Biochemist: The target is a bacterial plasmid stabilization protein: MTVQFHPDAELEFKKAIEYYEQQERGLGIKFSGEVKRVLERIRINPTAWTSISKNLRRSLTNRFPYGILYHYSEANNIIYVVAVMHLHKEPKYWRDRME

The starting minibinder is: DDDLEEIGEKMLEEVLRIAKEDDDDDDDEEYIEAFKKEAKKVVKEKIKKDGDGKSEKELLEEIRKALLYVLALALIKWLRQQQ

This is the structural model for those sequences.
């Protein structure tokens, strides 16, 4: 099963890593590892997390106020990461990424 | 300066230690080795290009930022290759 990132989600991931590393040395590295573990779990069981809408789901990191918003295409066997989102951001700011 | 290269290598070792320590037993050595290889190139290139023109503090911040971007890209690439 292939995992792909929307370009804006990739940018959010990079910026969040930089942000946390600025807060505390090594914290950005730990954030990266937690996102990796979340995505690995999604890959194993892409329907395990609550649907937000049709085929759109969100899985939460454990130690950070971030969620991984993803679209699971069962037909294409693809997990498409729509956002690496801070949970305090405006709801549905990612809607234009769904086109 | 040869001290800048040593400091850059120590920073890479710290990033690797933290990445390995915070991971589960299923850590993929292939992912870590790919990151390590690319990270070494980036550290050497940053020191070569910017070493004489920047303060030590500025150079170290740039190297750390570059290492974190390499880490993120290595992860994204690794996830894309999984089945």

How does it sit on the target?

Structural biologist: All structures and binding effects here are computed predictions, not measurements. The binder's third helix supplies most of the interface, laying Leu68, Leu71, Ala72, Leu75, Ile76 and Leu79 along a hydrophobic strip that includes target Val3, Phe5, Phe13, Ile17, Ile29 and Leu39. The first helix also covers target Ile29, and salt bridges line the edges. Each trial is compared with the baseline, the best design so far.

Biochemist: Take R64T with L73Y, both in the third helix. Arg64 forms a salt bridge with target Glu21 and lies against target Arg25; Leu73 grazes target Glu10. Is binding up, down or flat?

Structural biologist: Down, in the prediction. Thr64 still touches target Glu21 but loses the salt bridge, and Tyr73 makes no lasting contact. Reduced packing at 64 may contribute, though neither mutation is isolated.

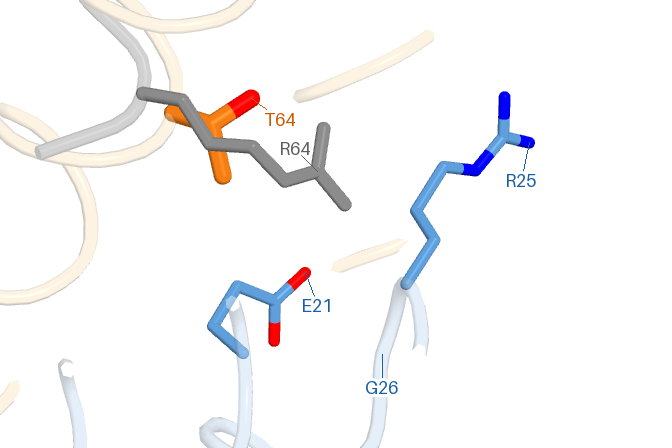
R64T near target Glu21, Arg25 and Gly26, with the old side chain gray, the new one orange and target residues blue. Throughout, dashed lines are the polar contacts of just the one model drawn; the text goes by what most predictions agree on, which may be fewer bonds.

Biochemist: Can I order R64F with R80A without worrying about losing binding? Arg80, late in the third helix, only brushes target Thr2 and Val3.

Structural biologist: Predicted binding holds steady, so the baseline stays. Phe64 rests against target Glu21, and Ala80 remains peripheral. The salt bridge at 64 therefore seems replaceable, perhaps because a large ring compensates through packing.

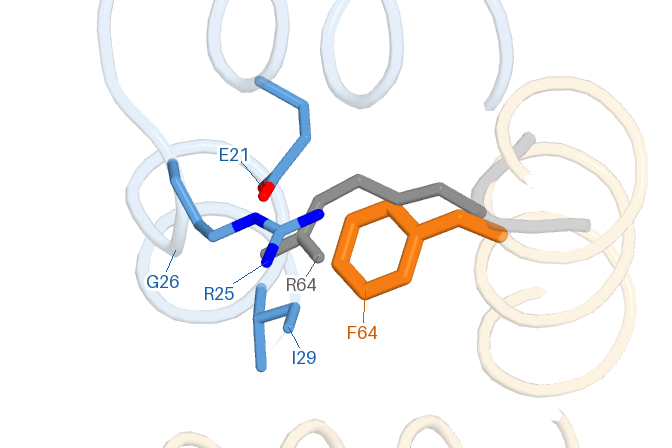
R64F beside target Glu21, Arg25 and Ile29.

Biochemist: Asp22, in the first helix, touches target Lys30 and pairs with target Arg37 and Arg63. Leu68 contacts target Ile17, Glu21 and Ile29. True or false: D22W with L68F strengthens binding.

Structural biologist: False; predicted binding is far weaker, with no reliable placement of the binder. Either aromatic ring might be too bulky for its site, but there are no contacts to check that against.

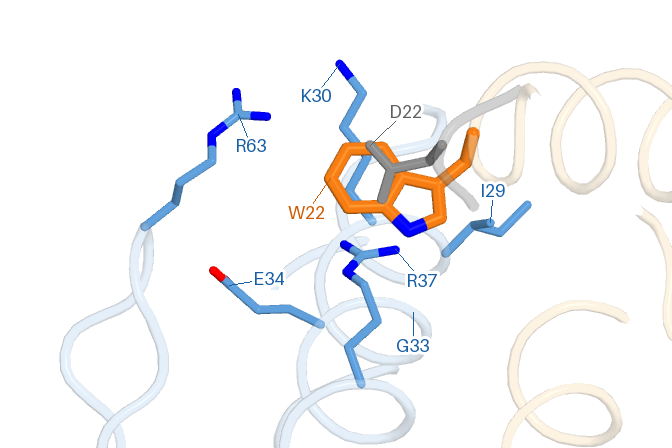
D22W near target Lys30, Arg37 and Arg63.

Biochemist: Does L73R with L75E improve recognition? Leu73 is at the margin, while Leu75 lies against target Phe13 and Lys36.

Structural biologist: No; modelled recognition is about the same. Arg73 only skims target Glu10. Glu75 leaves target Phe13, keeps Lys36 and hydrogen-bonds to Ser32, so a polar contact may offset lost hydrophobic packing. Neither mutation is kept.

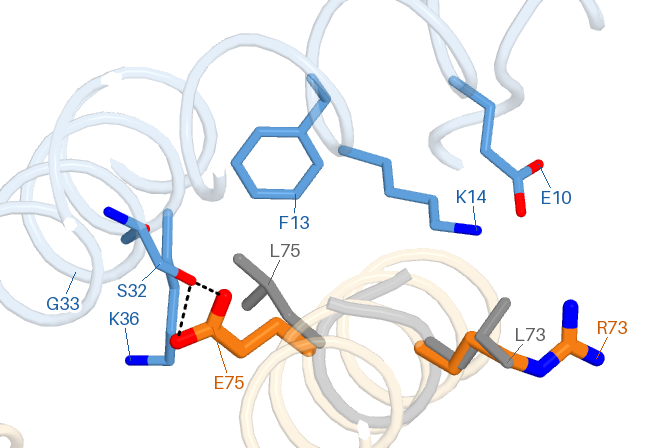
L75E and L73R with target Glu10, Phe13, Ser32 and Lys36.

Biochemist: Next is K65R with R80L. Lys65, in the third helix, pairs with target Glu18, and Arg80 hardly reaches the target. Up, down or flat?

Structural biologist: Sharply down in the prediction, with no dependable pose. The old contacts don't explain it, since one mutation preserves charge and the other is peripheral.

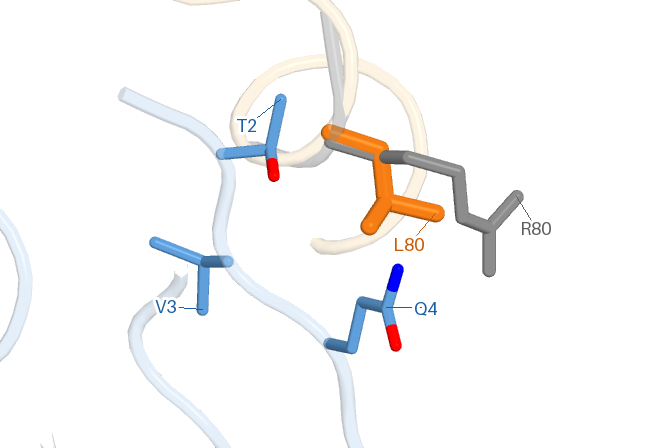
R80L near target Thr2, Val3 and Gln4.

Biochemist: Can I order L68A with L79H without losing binding? Leu68 covers target Ile17 and Ile29, and Leu79 covers target Val3 and Leu39.

Structural biologist: No, binding is expected to drop. Ala68 scarcely reaches its partners, while His79 keeps both of its own and adds target Glu40. Shrinking one leucine and making the other polar probably leaves the strip less well buried.

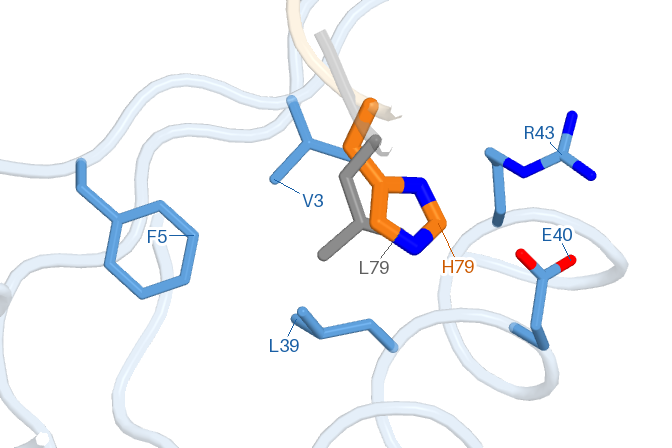
L79H among target Val3, Leu39 and Glu40.

Biochemist: Lys20, in the first helix, has no stable target contact. True or false: K20M strengthens binding.

Structural biologist: False; computed binding is essentially unchanged, presumably because methionine doesn't engage the target either. Lys20 stays.

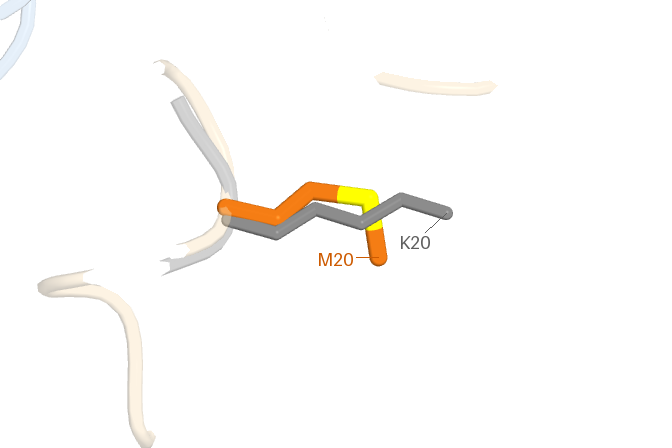
K20M, with no target residue close enough to draw.

Biochemist: Does E14H with I18F improve recognition? In that same helix, Glu14 pairs with target Arg25, and Ile18 touches target Ile29 and Lys30.

Structural biologist: No, predicted recognition worsens greatly, and no trustworthy complex emerges. Losing the acid, crowding target Ile29 with a ring, or both could be responsible.

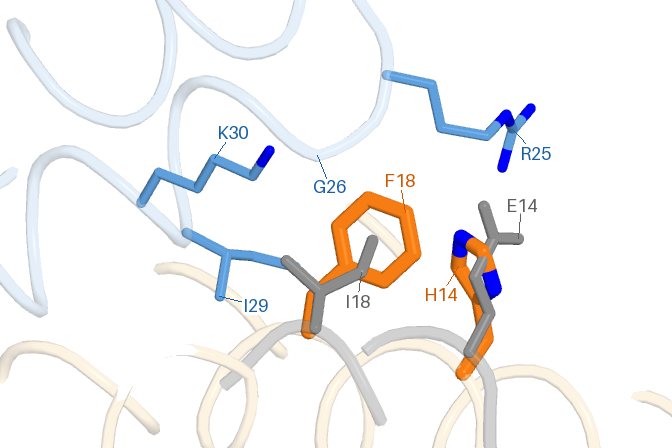
I18F and E14H near target Arg25, Ile29 and Lys30.

Biochemist: And E14Y with L75S, replacing that partner of target Arg25 and the leucine on target Phe13 and Lys36: up, down or flat?

Structural biologist: Far down, as modelled, again without a reliable pose. Tyrosine lacks the negative charge and serine offers little packing surface, so either might be to blame.

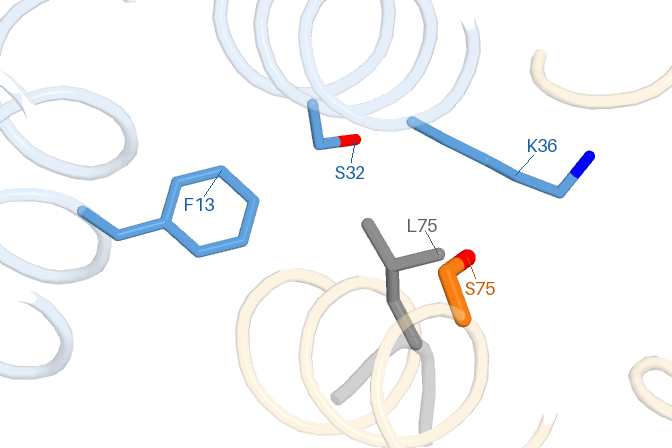
L75S beside target Phe13, Ser32 and Lys36.

Biochemist: Can I order W78Y with R80A without risking binding? Trp78, in the third helix, lies against target Lys36 and Glu40; Arg80 grazes target Thr2 and Val3.

Structural biologist: Yes, binding is predicted to improve, and this becomes the baseline. Tyr78 keeps the packing on target Lys36 but not Glu40, and Ala80 remains marginal. The smaller ring may suit this charged edge better, though neither mutation appears alone.

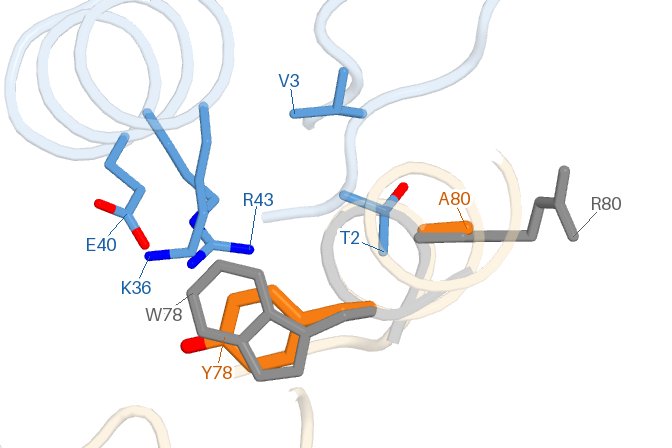
W78Y and R80A with target Thr2, Val3, Lys36 and Glu40.

Biochemist: Does D28R improve recognition? Asp28, in a binder loop, forms a salt bridge with target Lys36 but also sits near target Glu40.

Structural biologist: No, computed recognition worsens. Arg28 finds no steady partner, not even target Glu40. The attraction to the lysine apparently outweighs any repulsion between the acids.

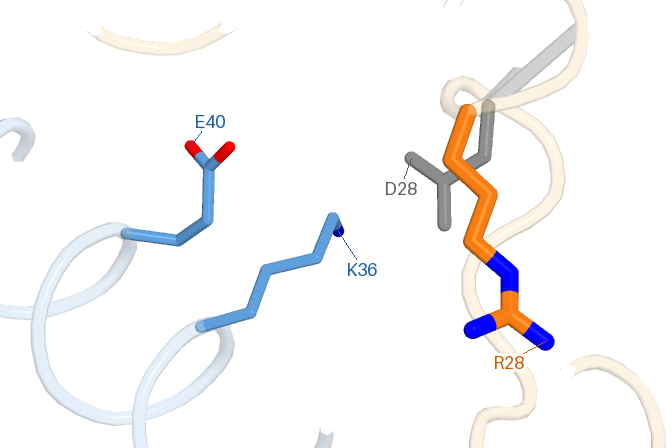
D28R near target Lys36 and Glu40.

Biochemist: Met11, in the first helix, has no lasting target contact, and Asp22 has those salt bridges to target Arg37 and Arg63. True or false: M11E with D22V strengthens binding.

Structural biologist: True, predicted binding improves, and both join the baseline. Glu11 gains a salt bridge to target Arg25. Val22 gives up both bridges but retains packing on target Lys30 and a backbone hydrogen bond to Arg37. The new charge pair may help, as may a compact nonpolar residue at 22.

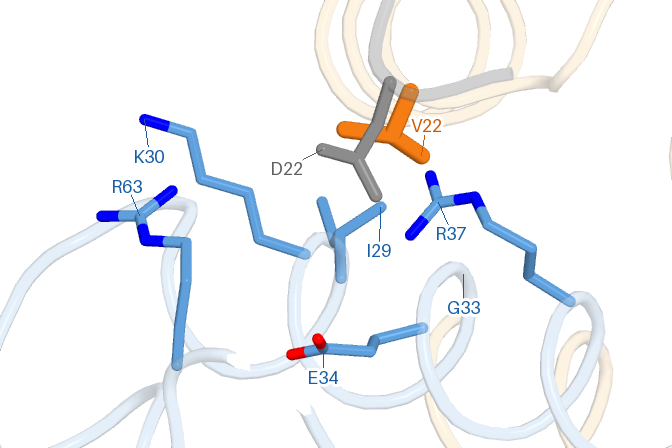
D22V near target Lys30, Arg37 and Arg63.

Biochemist: Now L68I, Y78F, L79Q and Q81W together. Leu68 and Leu79 sit on the hydrophobic strip, Tyr78 on target Lys36, and Gln81 in the tail brushes target Met1, Thr2 and Arg43. Up, down or flat?

Structural biologist: Down in the prediction, and the binder shifts. Ile68 loses target Ile17, Phe78 moves to target Phe5 and Glu10, and Gln79 and Trp81 form backbone hydrogen bonds with that phenylalanine. Trp81 also packs broadly, but this apparently fails to repay what is lost, including binder Asp28's salt bridge.

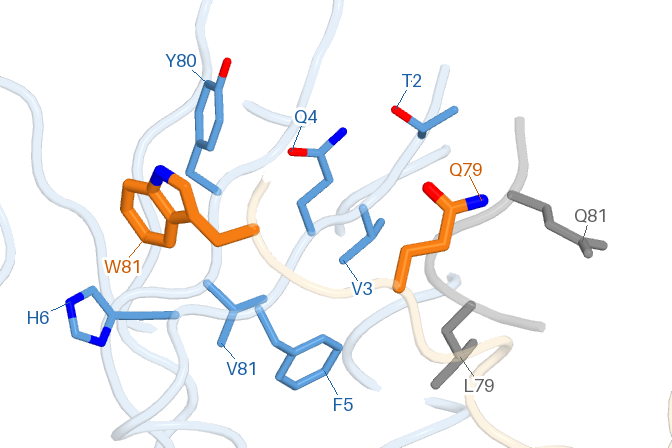
Q81W and L79Q near target Val3, Phe5 and His6, with the old binder laid onto the new pose.

Biochemist: Can I order L75I alone without losing binding? That leucine still contacts target Phe13 and Lys36.

Structural biologist: Yes, binding is expected to improve, and Ile75 enters the baseline. It keeps both partners and adds target Ser32, suggesting that branching nearer the backbone fits this surface better.

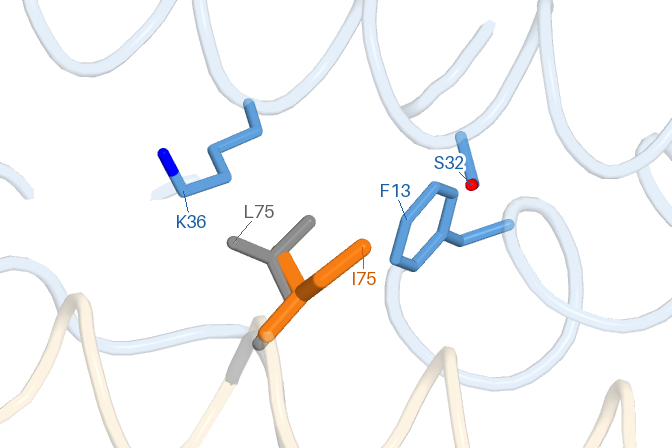
L75I against target Phe13, Ser32 and Lys36.

Biochemist: Asp50, in the second helix, has no regular target partner. True or false: D50N strengthens binding.

Structural biologist: False; modelled binding hardly moves, and the baseline stands. Asn50 makes no contact either, so this charge probably matters little to the interface.

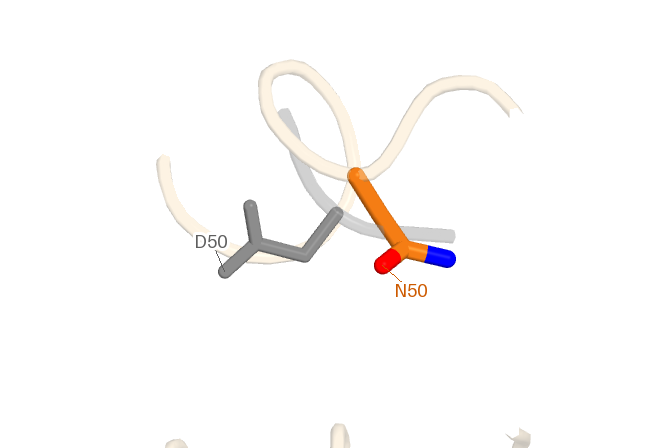
D50N, with no target residue within drawing range.

Biochemist: Does G8A with Y69S improve recognition? Gly8, in the first helix, is off the interface; Tyr69, in the third, leans on target Lys14.

Structural biologist: No; predicted recognition is essentially unaffected, and neither is kept. Ala8 has no target partner and Ser69 only grazes target Lys14, suggesting the ring contributes little.

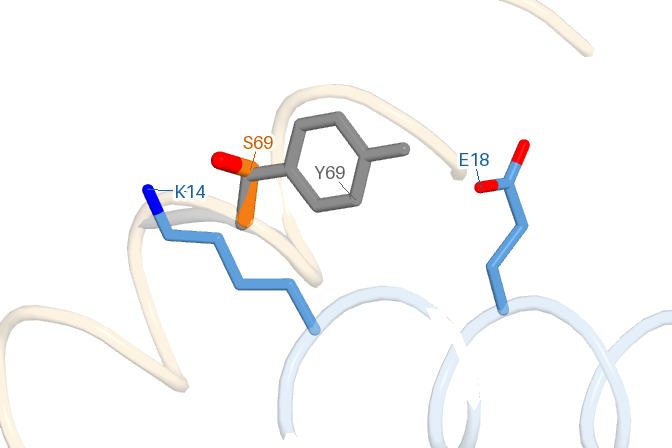
Y69S near target Lys14 and Glu18.

Biochemist: K49N changes a second-helix lysine with no steady target contact. Up, down or flat?

Structural biologist: Flat, by prediction, probably because Asn49 also stays clear of the target. The baseline is unchanged.

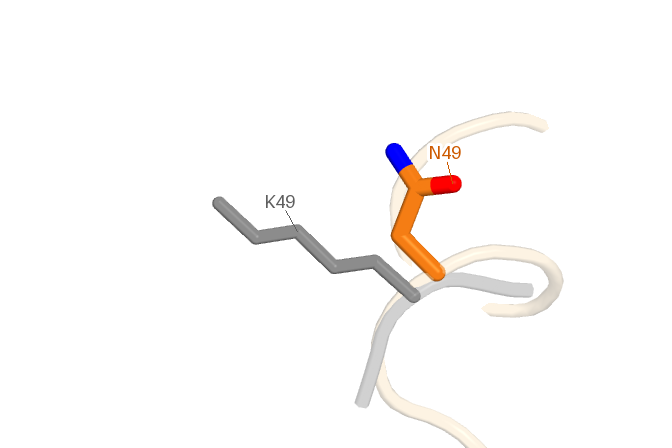
K49N, with no target residue near enough to show.

Biochemist: Can I order E14D, V15I, I32L and L73S together without losing binding? Glu14 pairs with target Arg25 and Val15 touches target Ile29. Neither Ile32, in the second helix, nor Leu73 has a stable contact in this baseline.

Structural biologist: Yes, predicted binding improves, and all four are kept. Asp14 and Ile15 retain those partners, while Leu32 stays off the target. Ser73 hydrogen-bonds to target Lys14, which binder Ala72 now touches too. Those additions could explain the gain, but no mutation is isolated.

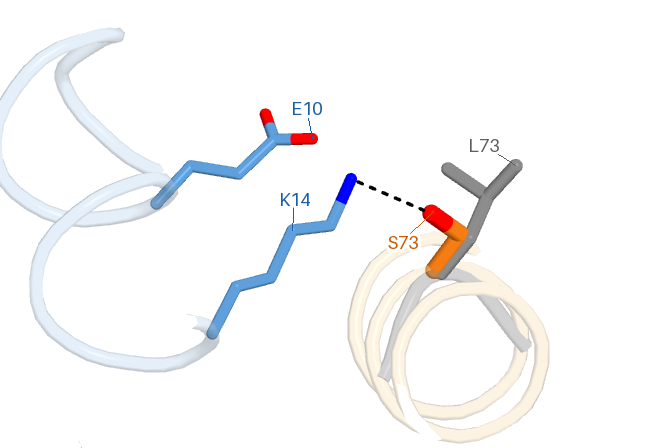
L73S beside target Glu10 and Lys14.

Biochemist: Which design comes out best overall?

Structural biologist: That one, carrying M11E, E14D, V15I, D22V, I32L, L73S, L75I, W78Y and R80A. Its predicted binding is far better than the starting design's, and its interface is confidently modelled.

Its sequence is: DDDLEEIGEKELEDILRIAKEVDDDDDDEEYLEAFKKEAKKVVKEKIKKDGDGKSEKELLEEIRKALLYVLASAIIKYLAQQQ

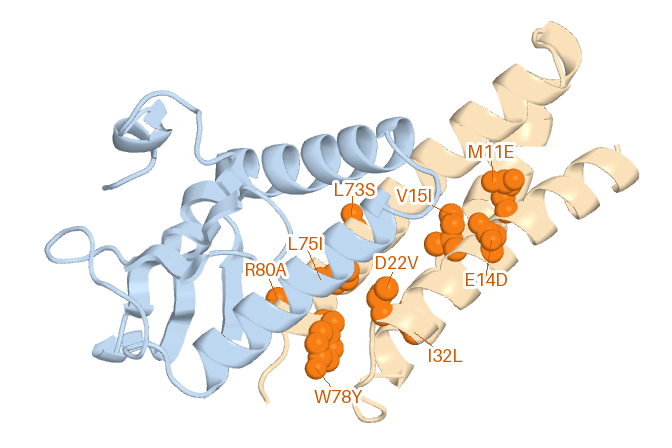
The final complex, with the target pale blue, the binder pale orange and side chains that differ from the start as orange spheres.

Biochemist: So what does this target want from a binder?

Structural biologist: The predictions favor an aliphatic face over the target's hydrophobic strip. Binder Ile15, Ile18, Leu68 and Leu71 surround target Ile29; binder Ala72, Ile75 and Ile76 cover target Phe13; and binder Leu79 reaches target Val3 and Leu39. Isoleucine at 75 is the one gain traceable to a single mutation.

Around that face, they favor complementary polar groups: acids at binder positions 11 and 14 for target Arg25, acids at 23 and 28 for target Lys36, and lysine at 65 for target Glu18. The favored design also has a compact valine at 22, Ser73 hydrogen-bonded to target Lys14, and Tyr78 now hydrogen-bonded to target Glu40. Binder position 64 seems to accept arginine or phenylalanine, while the mutations at 20, 49 and 50 make little difference.

They argue against reversing the charge at binder position 28. Less certainly, because these mutations come in combinations, they disfavor aromatic rings at 14, 18, 22 and 68, small side chains at 64, 68 and 75, polar replacements at 79, and K65R paired with R80L.